Student: The target is a KTSC domain-containing protein from Microbacteriaceae.

Target sequence: MTRSDRRAHDGCVPWIDVLDSTTIDAVRYDAARGLLDIRFTSEQVYRYERVPEFVFRALLRADSKGRYFNDVIRDGYDYEEVG

Starting nanobody sequence: QVQLVESGGGLVQPGGSLRLSCAASGFSLSSSDFAWVGWFRQAPGQGLEAVAAIITSDGSTYYADSVKGRFTISRDNSKNTLYLQMNSLRAEDTAVYYCAANELDRDRRSPPSYYWGQGTLVTVSS

A model of the two together, with the target as the first chain:
Amino acid sequence: MTRSDRRAHDGCVPWIDVLDSTTIDAVRYDAARGLLDIRFTSEQVYRYERVPEFVFRALLRADSKGRYFNDVIRDGYDYEEVG
Amino acid sequence: QVQLVESGGGLVQPGGSLRLSCAASGFSLSSSDFAWVGWFRQAPGQGLEAVAAIITSDGSTYYADSVKGRFTISRDNSKNTLYLQMNSLRAEDTAVYYCAANELDRDRRSPPSYYWGQGTLVTVSS
Repeated sequence: MTRSDRRAHDGCVPWIDVLDSTTIDAVRYDAARGLLDIRFTSEQVYRYERVPEFVFRALLRADSKGRYFNDVIRDGYDYEEVG
Repeated sequence: QVQLVESGGGLVQPGGSLRLSCAASGFSLSSSDFAWVGWFRQAPGQGLEAVAAIITSDGSTYYADSVKGRFTISRDNSKNTLYLQMNSLRAEDTAVYYCAANELDRDRRSPPSYYWGQGTLVTVSS
């Protein structure tokens, strides 16, 4: 994680809609804390912890975000359900 | 079992170059059991910063904006070694550099693991 993040958003990071996935509805990433929130099309929200920013950026660029999640994120980080 | 050992740090003048090496044992740098391998750094009094990484599944690379065009990550799978070539070094590159890898927990039985080397100090000073 980098320390370049500014206090432009006080822990309330905006969601980015994922329009090209059948399993992921939206994502957001808090670079200061390394938190990746994923809202699934089931409406559940999971928070993945200690996620490097480059992993988040790669998710956004992935051709299949669902496959990328399964291959890289799902089993790579601690998580909790937050919504 | 999994072990990462860095080498190649030292004192260098601004504008100089260094190559860091990270010898991996207990796993293959190309293994799909690891999501990524990479380099992080920590300057005194600062948090960890991801410098460069390779996503193991497709070989794609990441670089921090502060090092793009100056640093190159690479791996030699036959030597099971990850490299960081650092060119055009600046005082702000002074930090302890760590090799790291992210092991996936496919069974969901335990927390996923980050493995870290011991670190190697790079000092850029005129």

All structures here, and all verdicts on whether binding rises, falls or holds, are computed rather than measured.

What do T56I, N102K and P112A do to the nanobody?

Tutor: This mutant is predicted to bind better and becomes the reference, the design we build on and compare against. In the binder's CDR3 loop, K102 keeps the asparagine's hydrogen bond to the backbone of target G76. It gives up a hydrogen bond to target Y77, but lies against both residues. A112 still touches target G76, while it and binder Y114 lose contact with Y77. Position 56, in CDR2, has no lasting contact either way. Lysine's long chain may suit this surface, but the three effects cannot be separated.

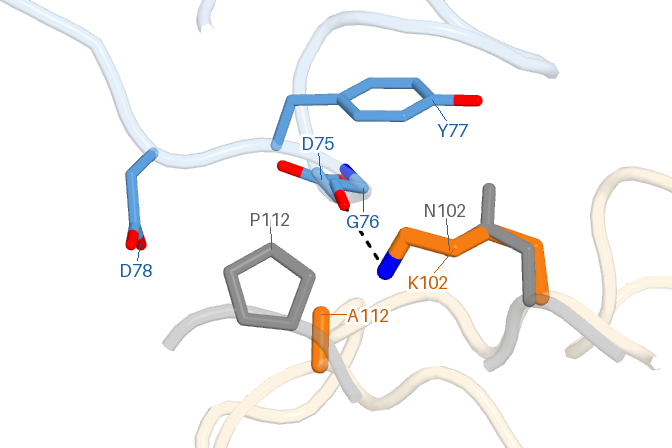
P112A and N102K beside target G76 and Y77, with old side chains gray, new ones orange and target residues blue. These views use one predicted model apiece and draw its polar contacts as dashes; the discussion ignores those that don't recur across predictions.

Student: What about adding A35G, R108G and P111R?

Tutor: The calculation favors them, so all three join the reference. In CDR1, G35 loses the alanine's contact with target V72. CDR3 positions 108 and 111 make no steady contact in either the previous reference or this mutant. The contacts do not explain the gain.

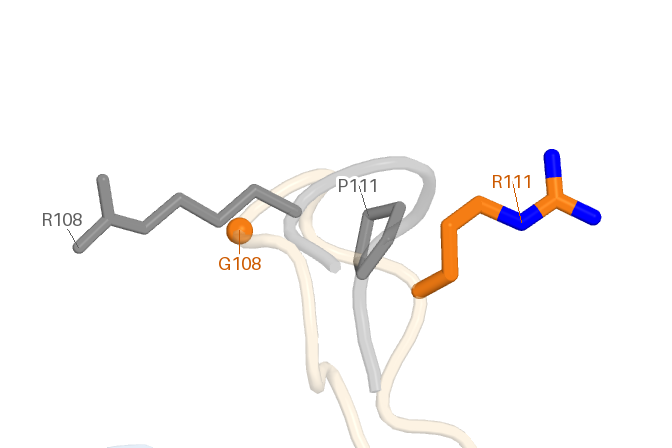
R108G and P111R, with no target residue near enough to be drawn.

Student: How do W36Y, Y62F and R106K fare?

Tutor: They are predicted to bind worse, and the reference stays. W36, in CDR1, rests against target P52 and F54 and hydrogen-bonds to Y77. Tyrosine keeps F54 and reaches V55, but loses P52 and Y77. In CDR3, R106 touches target D71, hydrogen-bonds to the N70 and D71 backbone, and forms a salt bridge with D75, whereas lysine merely lies against D75. F62, in CDR2, retains the contacts with target F54 and R57. The losses at 36 and 106 are plausible causes, though contacts also rearrange elsewhere.

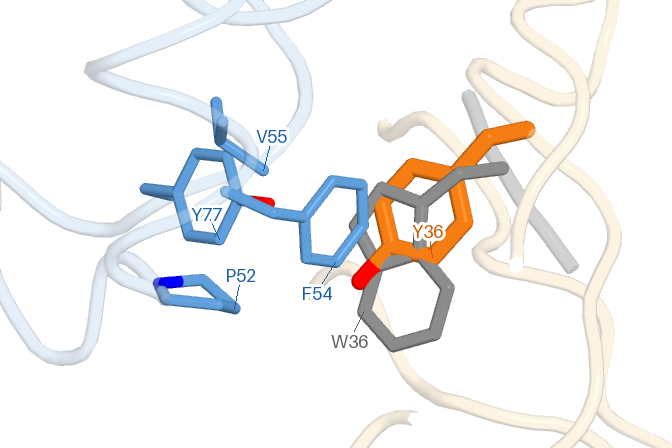
W36Y among target P52, F54, V55 and Y77.

Student: And W36M alone?

Tutor: It is strongly disfavored by the calculation, which yields no reliable placement on the target. Methionine is hydrophobic, but lacks both the broad ring that covers target P52 and F54 and the ring NH that can bond to Y77. Hydrophobicity alone is apparently not enough here.

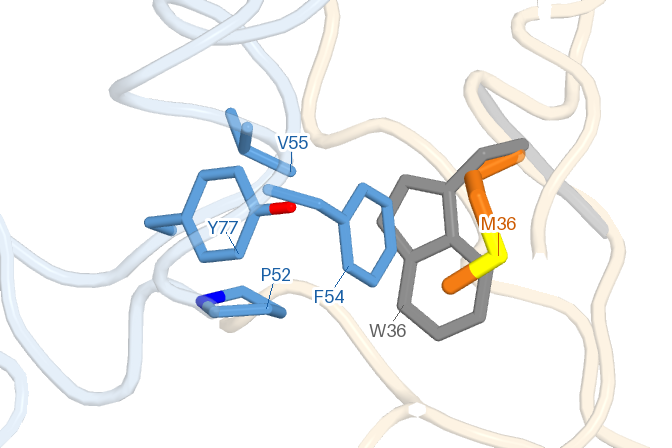
W36M laid onto the reference pose, near target P52, F54, V55 and Y77.

Student: What happens with R106A?

Tutor: The mutant is predicted to bind worse. Alanine only grazes target D75, so the salt bridge and the bonds to the N70 and D71 backbone disappear. Binder K102 also stops packing against target G76. This suggests that arginine's reach and its charged, hydrogen-donating tip suit this acidic patch.

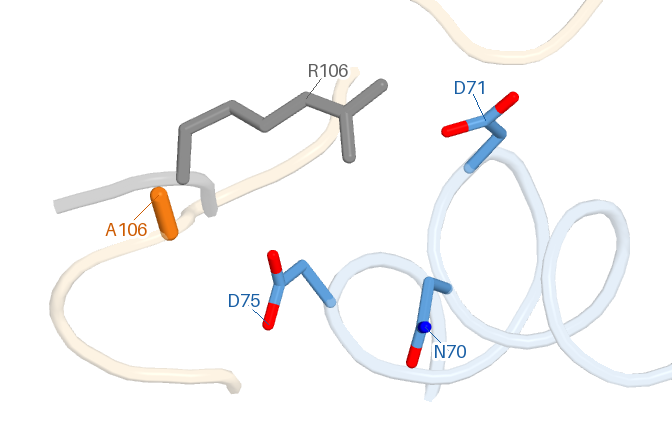
R106A beside target N70, D71 and D75.

Student: What does Y62G do?

Tutor: It is predicted to bind far worse, and no trustworthy complex emerges. Y62 lies against target F54 and R57, and glycine removes that whole side chain. Lost packing is a likely cause, though extra backbone flexibility could contribute.

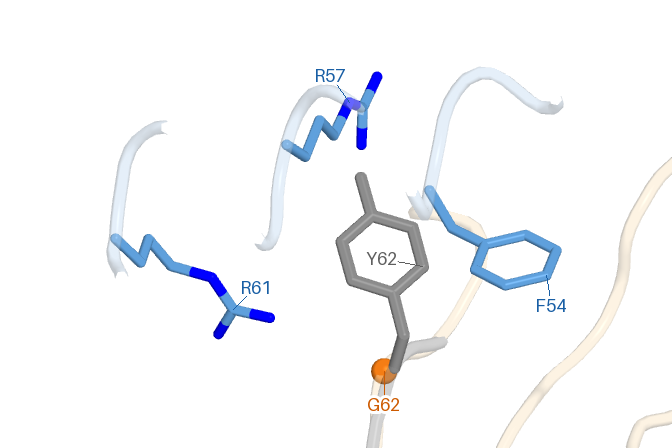
Y62G laid onto the reference pose, near target F54, R57 and R61.

Student: How about I55R, also in CDR2?

Tutor: The calculation strongly disfavors it. Isoleucine sits against F54 and A58 on a target helix, while the mutant has no dependable pose to inspect. I infer that a long, charged side chain fits poorly on that nonpolar surface, where it would shed water without compensation.

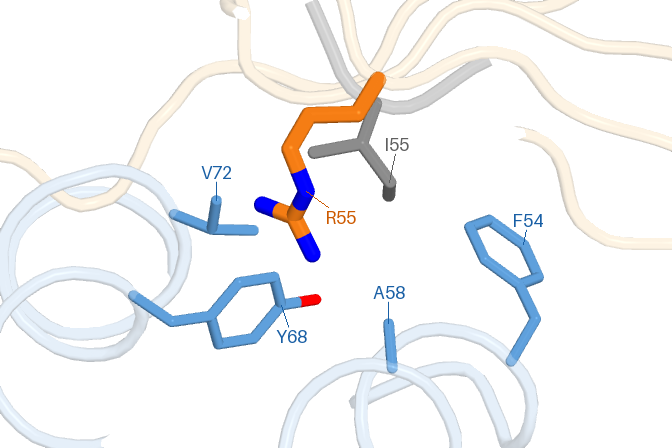
I55R laid onto the reference pose, near target F54, A58, Y68 and V72.

Student: What of D33N, D107L and A112G together?

Tutor: That combination is predicted to bind far worse and cannot be placed with confidence. In the reference, D33 in CDR1 and D107 in CDR3 have no steady target partner, and A112 touches target G76. Losing that contact or altering the loops' shape might matter, but the contacts do little to explain so large a drop.

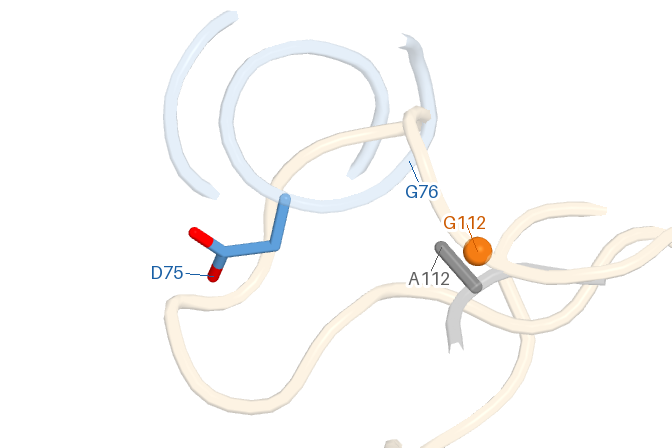
A112G laid onto the reference pose, beside target D75 and G76.

Student: And R106Y?

Tutor: It is heavily disfavored, with no convincing arrangement of the two proteins. Tyrosine is large and can donate a hydrogen bond, but it has no positive charge for target D75, and its rigid ring probably cannot reproduce arginine's bonds to the N70 and D71 backbone.

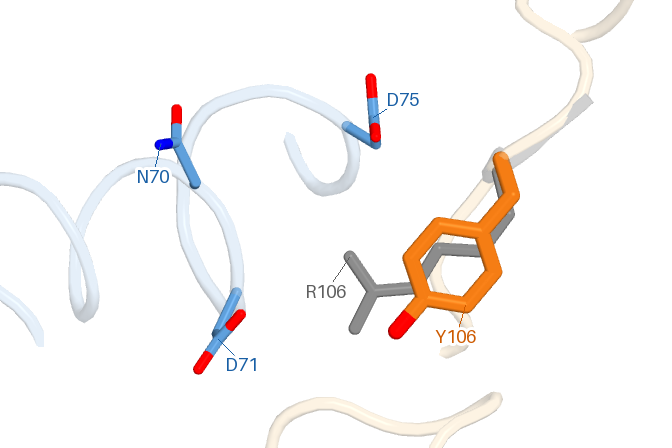
R106Y with target N70, D71 and D75.

Student: What does Y114E do in CDR3?

Tutor: This mutant is predicted to bind better and becomes the reference. The tyrosine lies against target R50 and hydrogen-bonds to its backbone, while glutamate makes no persistent contact. The gain belongs to this substitution, yet the contacts do not account for it. A loose attraction to the positive R50 is possible, but that is conjecture.

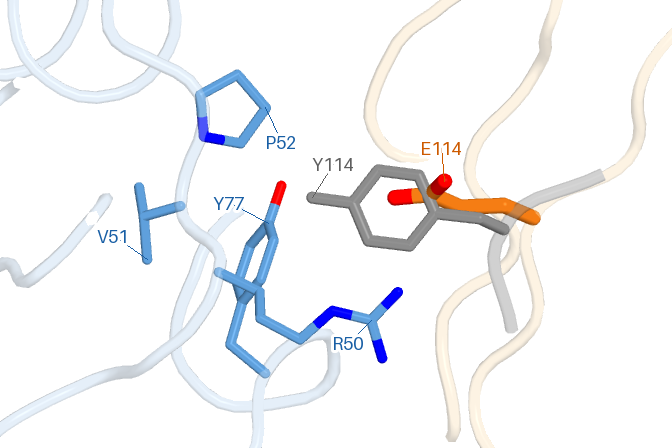
Y114E near target R50, V51, P52 and Y77.

Student: How do S28T, K102N and D105N compare with that reference?

Tutor: They are disfavored by the calculation and are not kept. Back as asparagine, binder residue 102 retains its bond to the target G76 backbone but loses the packing against G76 and Y77. Position 105 keeps its backbone-to-backbone bond with target D75, and position 28, in CDR1, has no steady contact either way. That points toward a role for lysine's packing, although removing the charge at 105 could also count.

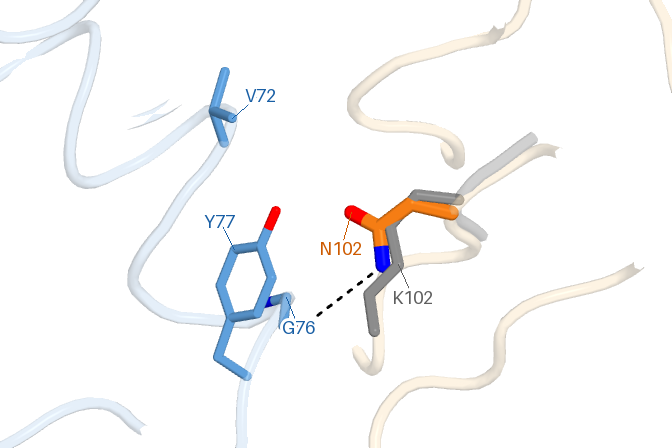
K102N beside target V72, G76 and Y77.

Student: What about S57L, L104I and D105Y?

Tutor: The mutant is predicted to bind far worse, and its pose shifts. Binder residue 57, in CDR2, moves from target D71 to Y68, and residue 104 from target D75 to D71. Y105 leans on D75 but loses the backbone bond, and binder R106 lets go of target N70 and D71. New contacts appear, including a salt bridge from binder R111 to target D78, but they seem not to make up for the disrupted CDR3 bonds.

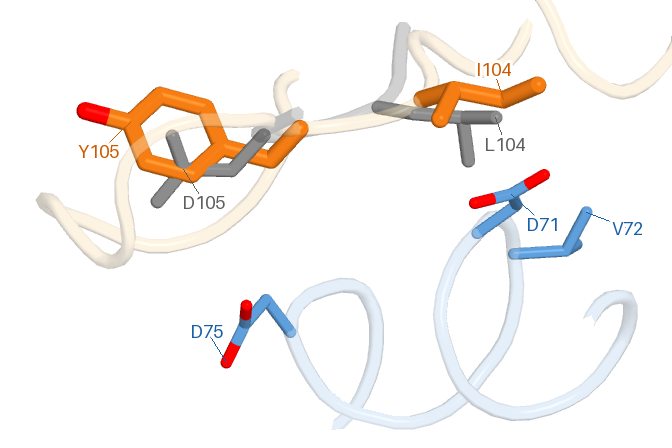
L104I and D105Y near target D71, V72 and D75, with the old binder laid onto the new pose.

Student: And W36I, I55F and D105K?

Tutor: The calculation strongly disfavors this set. I36 touches target F54 and V72, losing tryptophan's contact with P52 and its bond to Y77. F55 adds target Y68 and V72 to F54 and A58. K105 keeps the backbone bond to target D75 and gains a salt bridge with D78, but binder R106 again releases N70 and D71. Given W36M, the missing tryptophan is a reasonable suspect, though it is not isolated here.

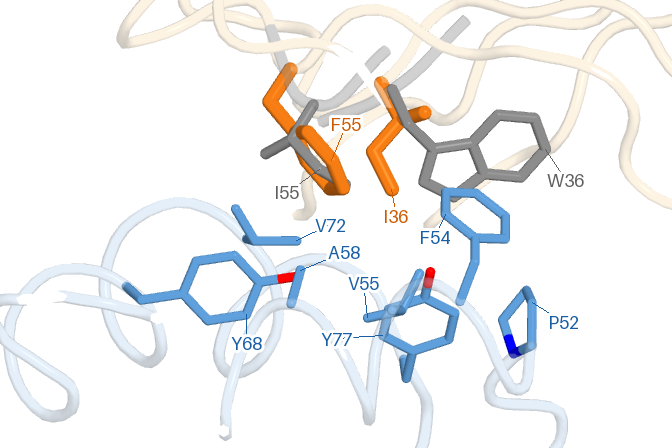
I55F and W36I among target P52, F54, A58, Y68, V72 and Y77.

Student: What happens with R106N?

Tutor: It is predicted to bind far worse. Asparagine scarcely reaches target D75, and the salt bridge and the bonds to the N70 and D71 backbone are gone. A short, neutral side chain seems inadequate even when polar. The contacts do not show why its drop is larger than alanine's.

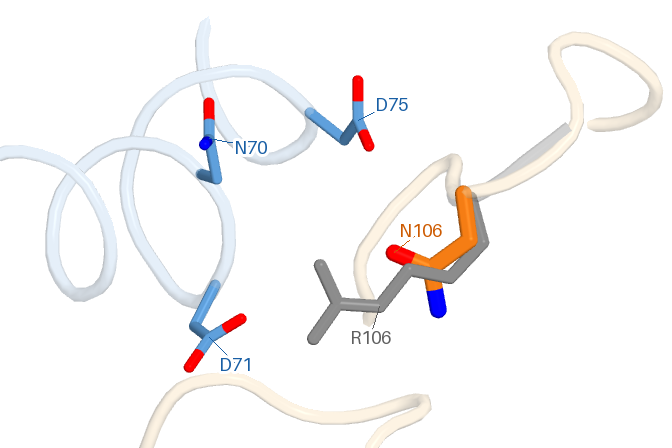
R106N beside target N70, D71 and D75.

Student: What does I55F do by itself?

Tutor: It is predicted to bind about as well as the reference, which keeps I55. The ring preserves the contacts with target F54 and A58 and adds Y68 and V72. Binder S57 gains a hydrogen bond to target D71, while R106 stops packing against it. More contacts need not mean a better design. This also suggests that I55F alone does not explain the large drop alongside W36I and D105K.

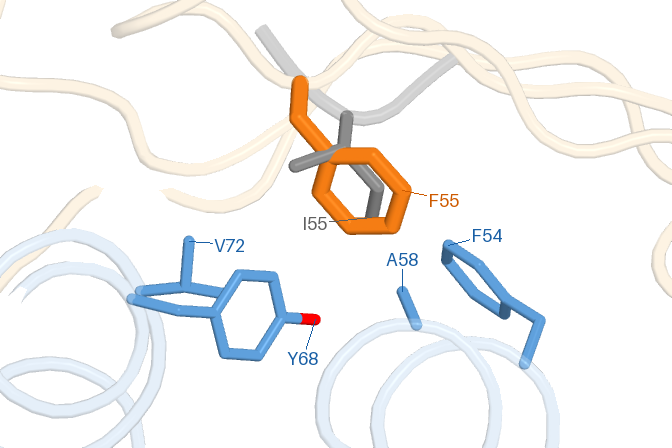
I55F among target F54, A58, Y68 and V72.

Student: How about W36S, L104R and D105N?

Tutor: They are heavily disfavored, and the complex is too uncertain to read. Serine cannot span the surface that W36 covers on target P52 and F54, and arginine replaces a leucine that rests on target D75. N105 keeps its backbone bond in an earlier mutant, so I suspect the other two more, especially W36S.

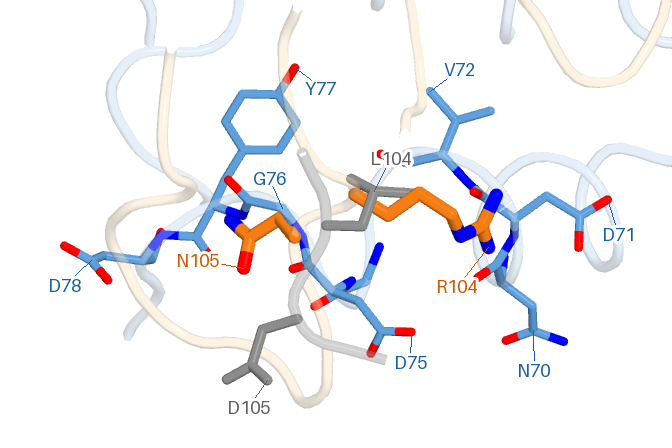
D105N and L104R laid onto the reference pose, near target residues including D71, R74, D75 and D78.

Student: And I55L, S57R and L104I?

Tutor: This mutant is predicted to bind worse. L55 keeps target F54 but loses A58, and I104 still touches target D75. R57 of the binder lies against target Y68, D71 and V72 and forms a salt bridge with D71, but also approaches the like-charged target R67. Meanwhile binder R106 loses N70 and D71, so the binder's two arginines may be competing for one patch. Gains elsewhere, including a salt bridge from binder E114 to target R50, do not rescue the mutant.

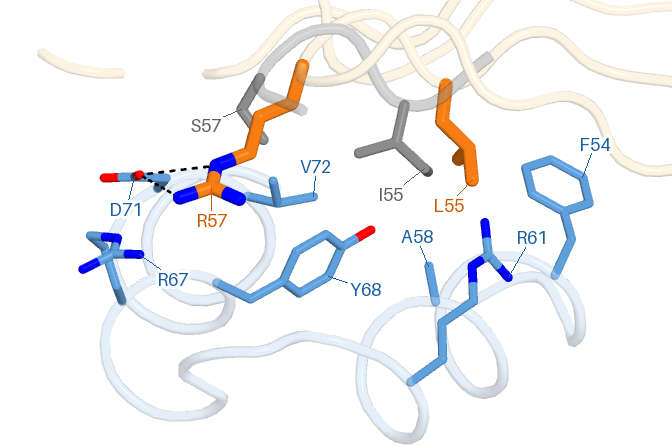
S57R and I55L near target F54, A58, R67, Y68, D71 and V72.

Student: Which design comes out best overall?

Tutor: The reference carrying A35G, T56I, N102K, R108G, P111R, P112A and Y114E. It is predicted to bind far better than the starting nanobody, with moderate confidence in the modelled interface.

Final sequence: QVQLVESGGGLVQPGGSLRLSCAASGFSLSSSDFGWVGWFRQAPGQGLEAVAAIIISDGSTYYADSVKGRFTISRDNSKNTLYLQMNSLRAEDTAVYYCAAKELDRDGRSRASEYWGQGTLVTVSS

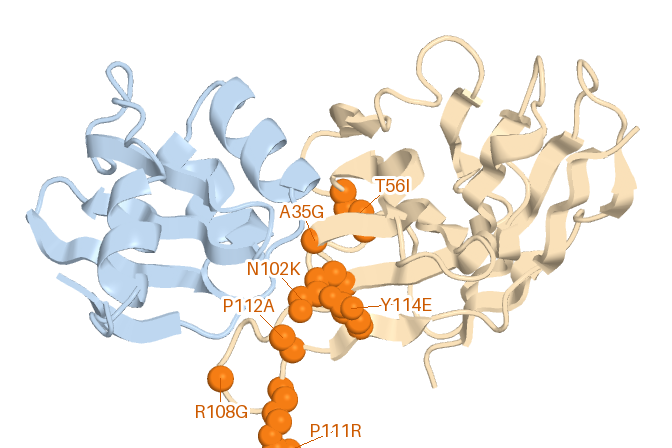
The whole final complex, with the target pale blue, the binder pale orange and side chains that differ from the start as orange spheres.

Student: So what does this target want from a binder?

Tutor: The predictions favor a hydrophobic cradle around target F54, built from binder W36, I55 and Y62 together with F40, A50 and A53. Position 36 does best with tryptophan, which combines broad packing with a bond to target Y77. Position 55 suits a bulky nonpolar residue, isoleucine or phenylalanine, and 62 appears to want its aromatic ring.

They also favor a polar grip by CDR3 on the target stretch from N70 to Y77. That means arginine at 106 for the D75 salt bridge and the backbone bonds, and a backbone at 105 placed to pair with D75. Lysine at 102 and leucine at 104 add packing, though neither is tested alone. At 114, glutamate is favored over tyrosine despite having no steady contact.

The predictions argue against replacing W36 or R106, putting arginine at 55 or glycine at 62, and adding new contacts at the expense of R106's hold on the target backbone.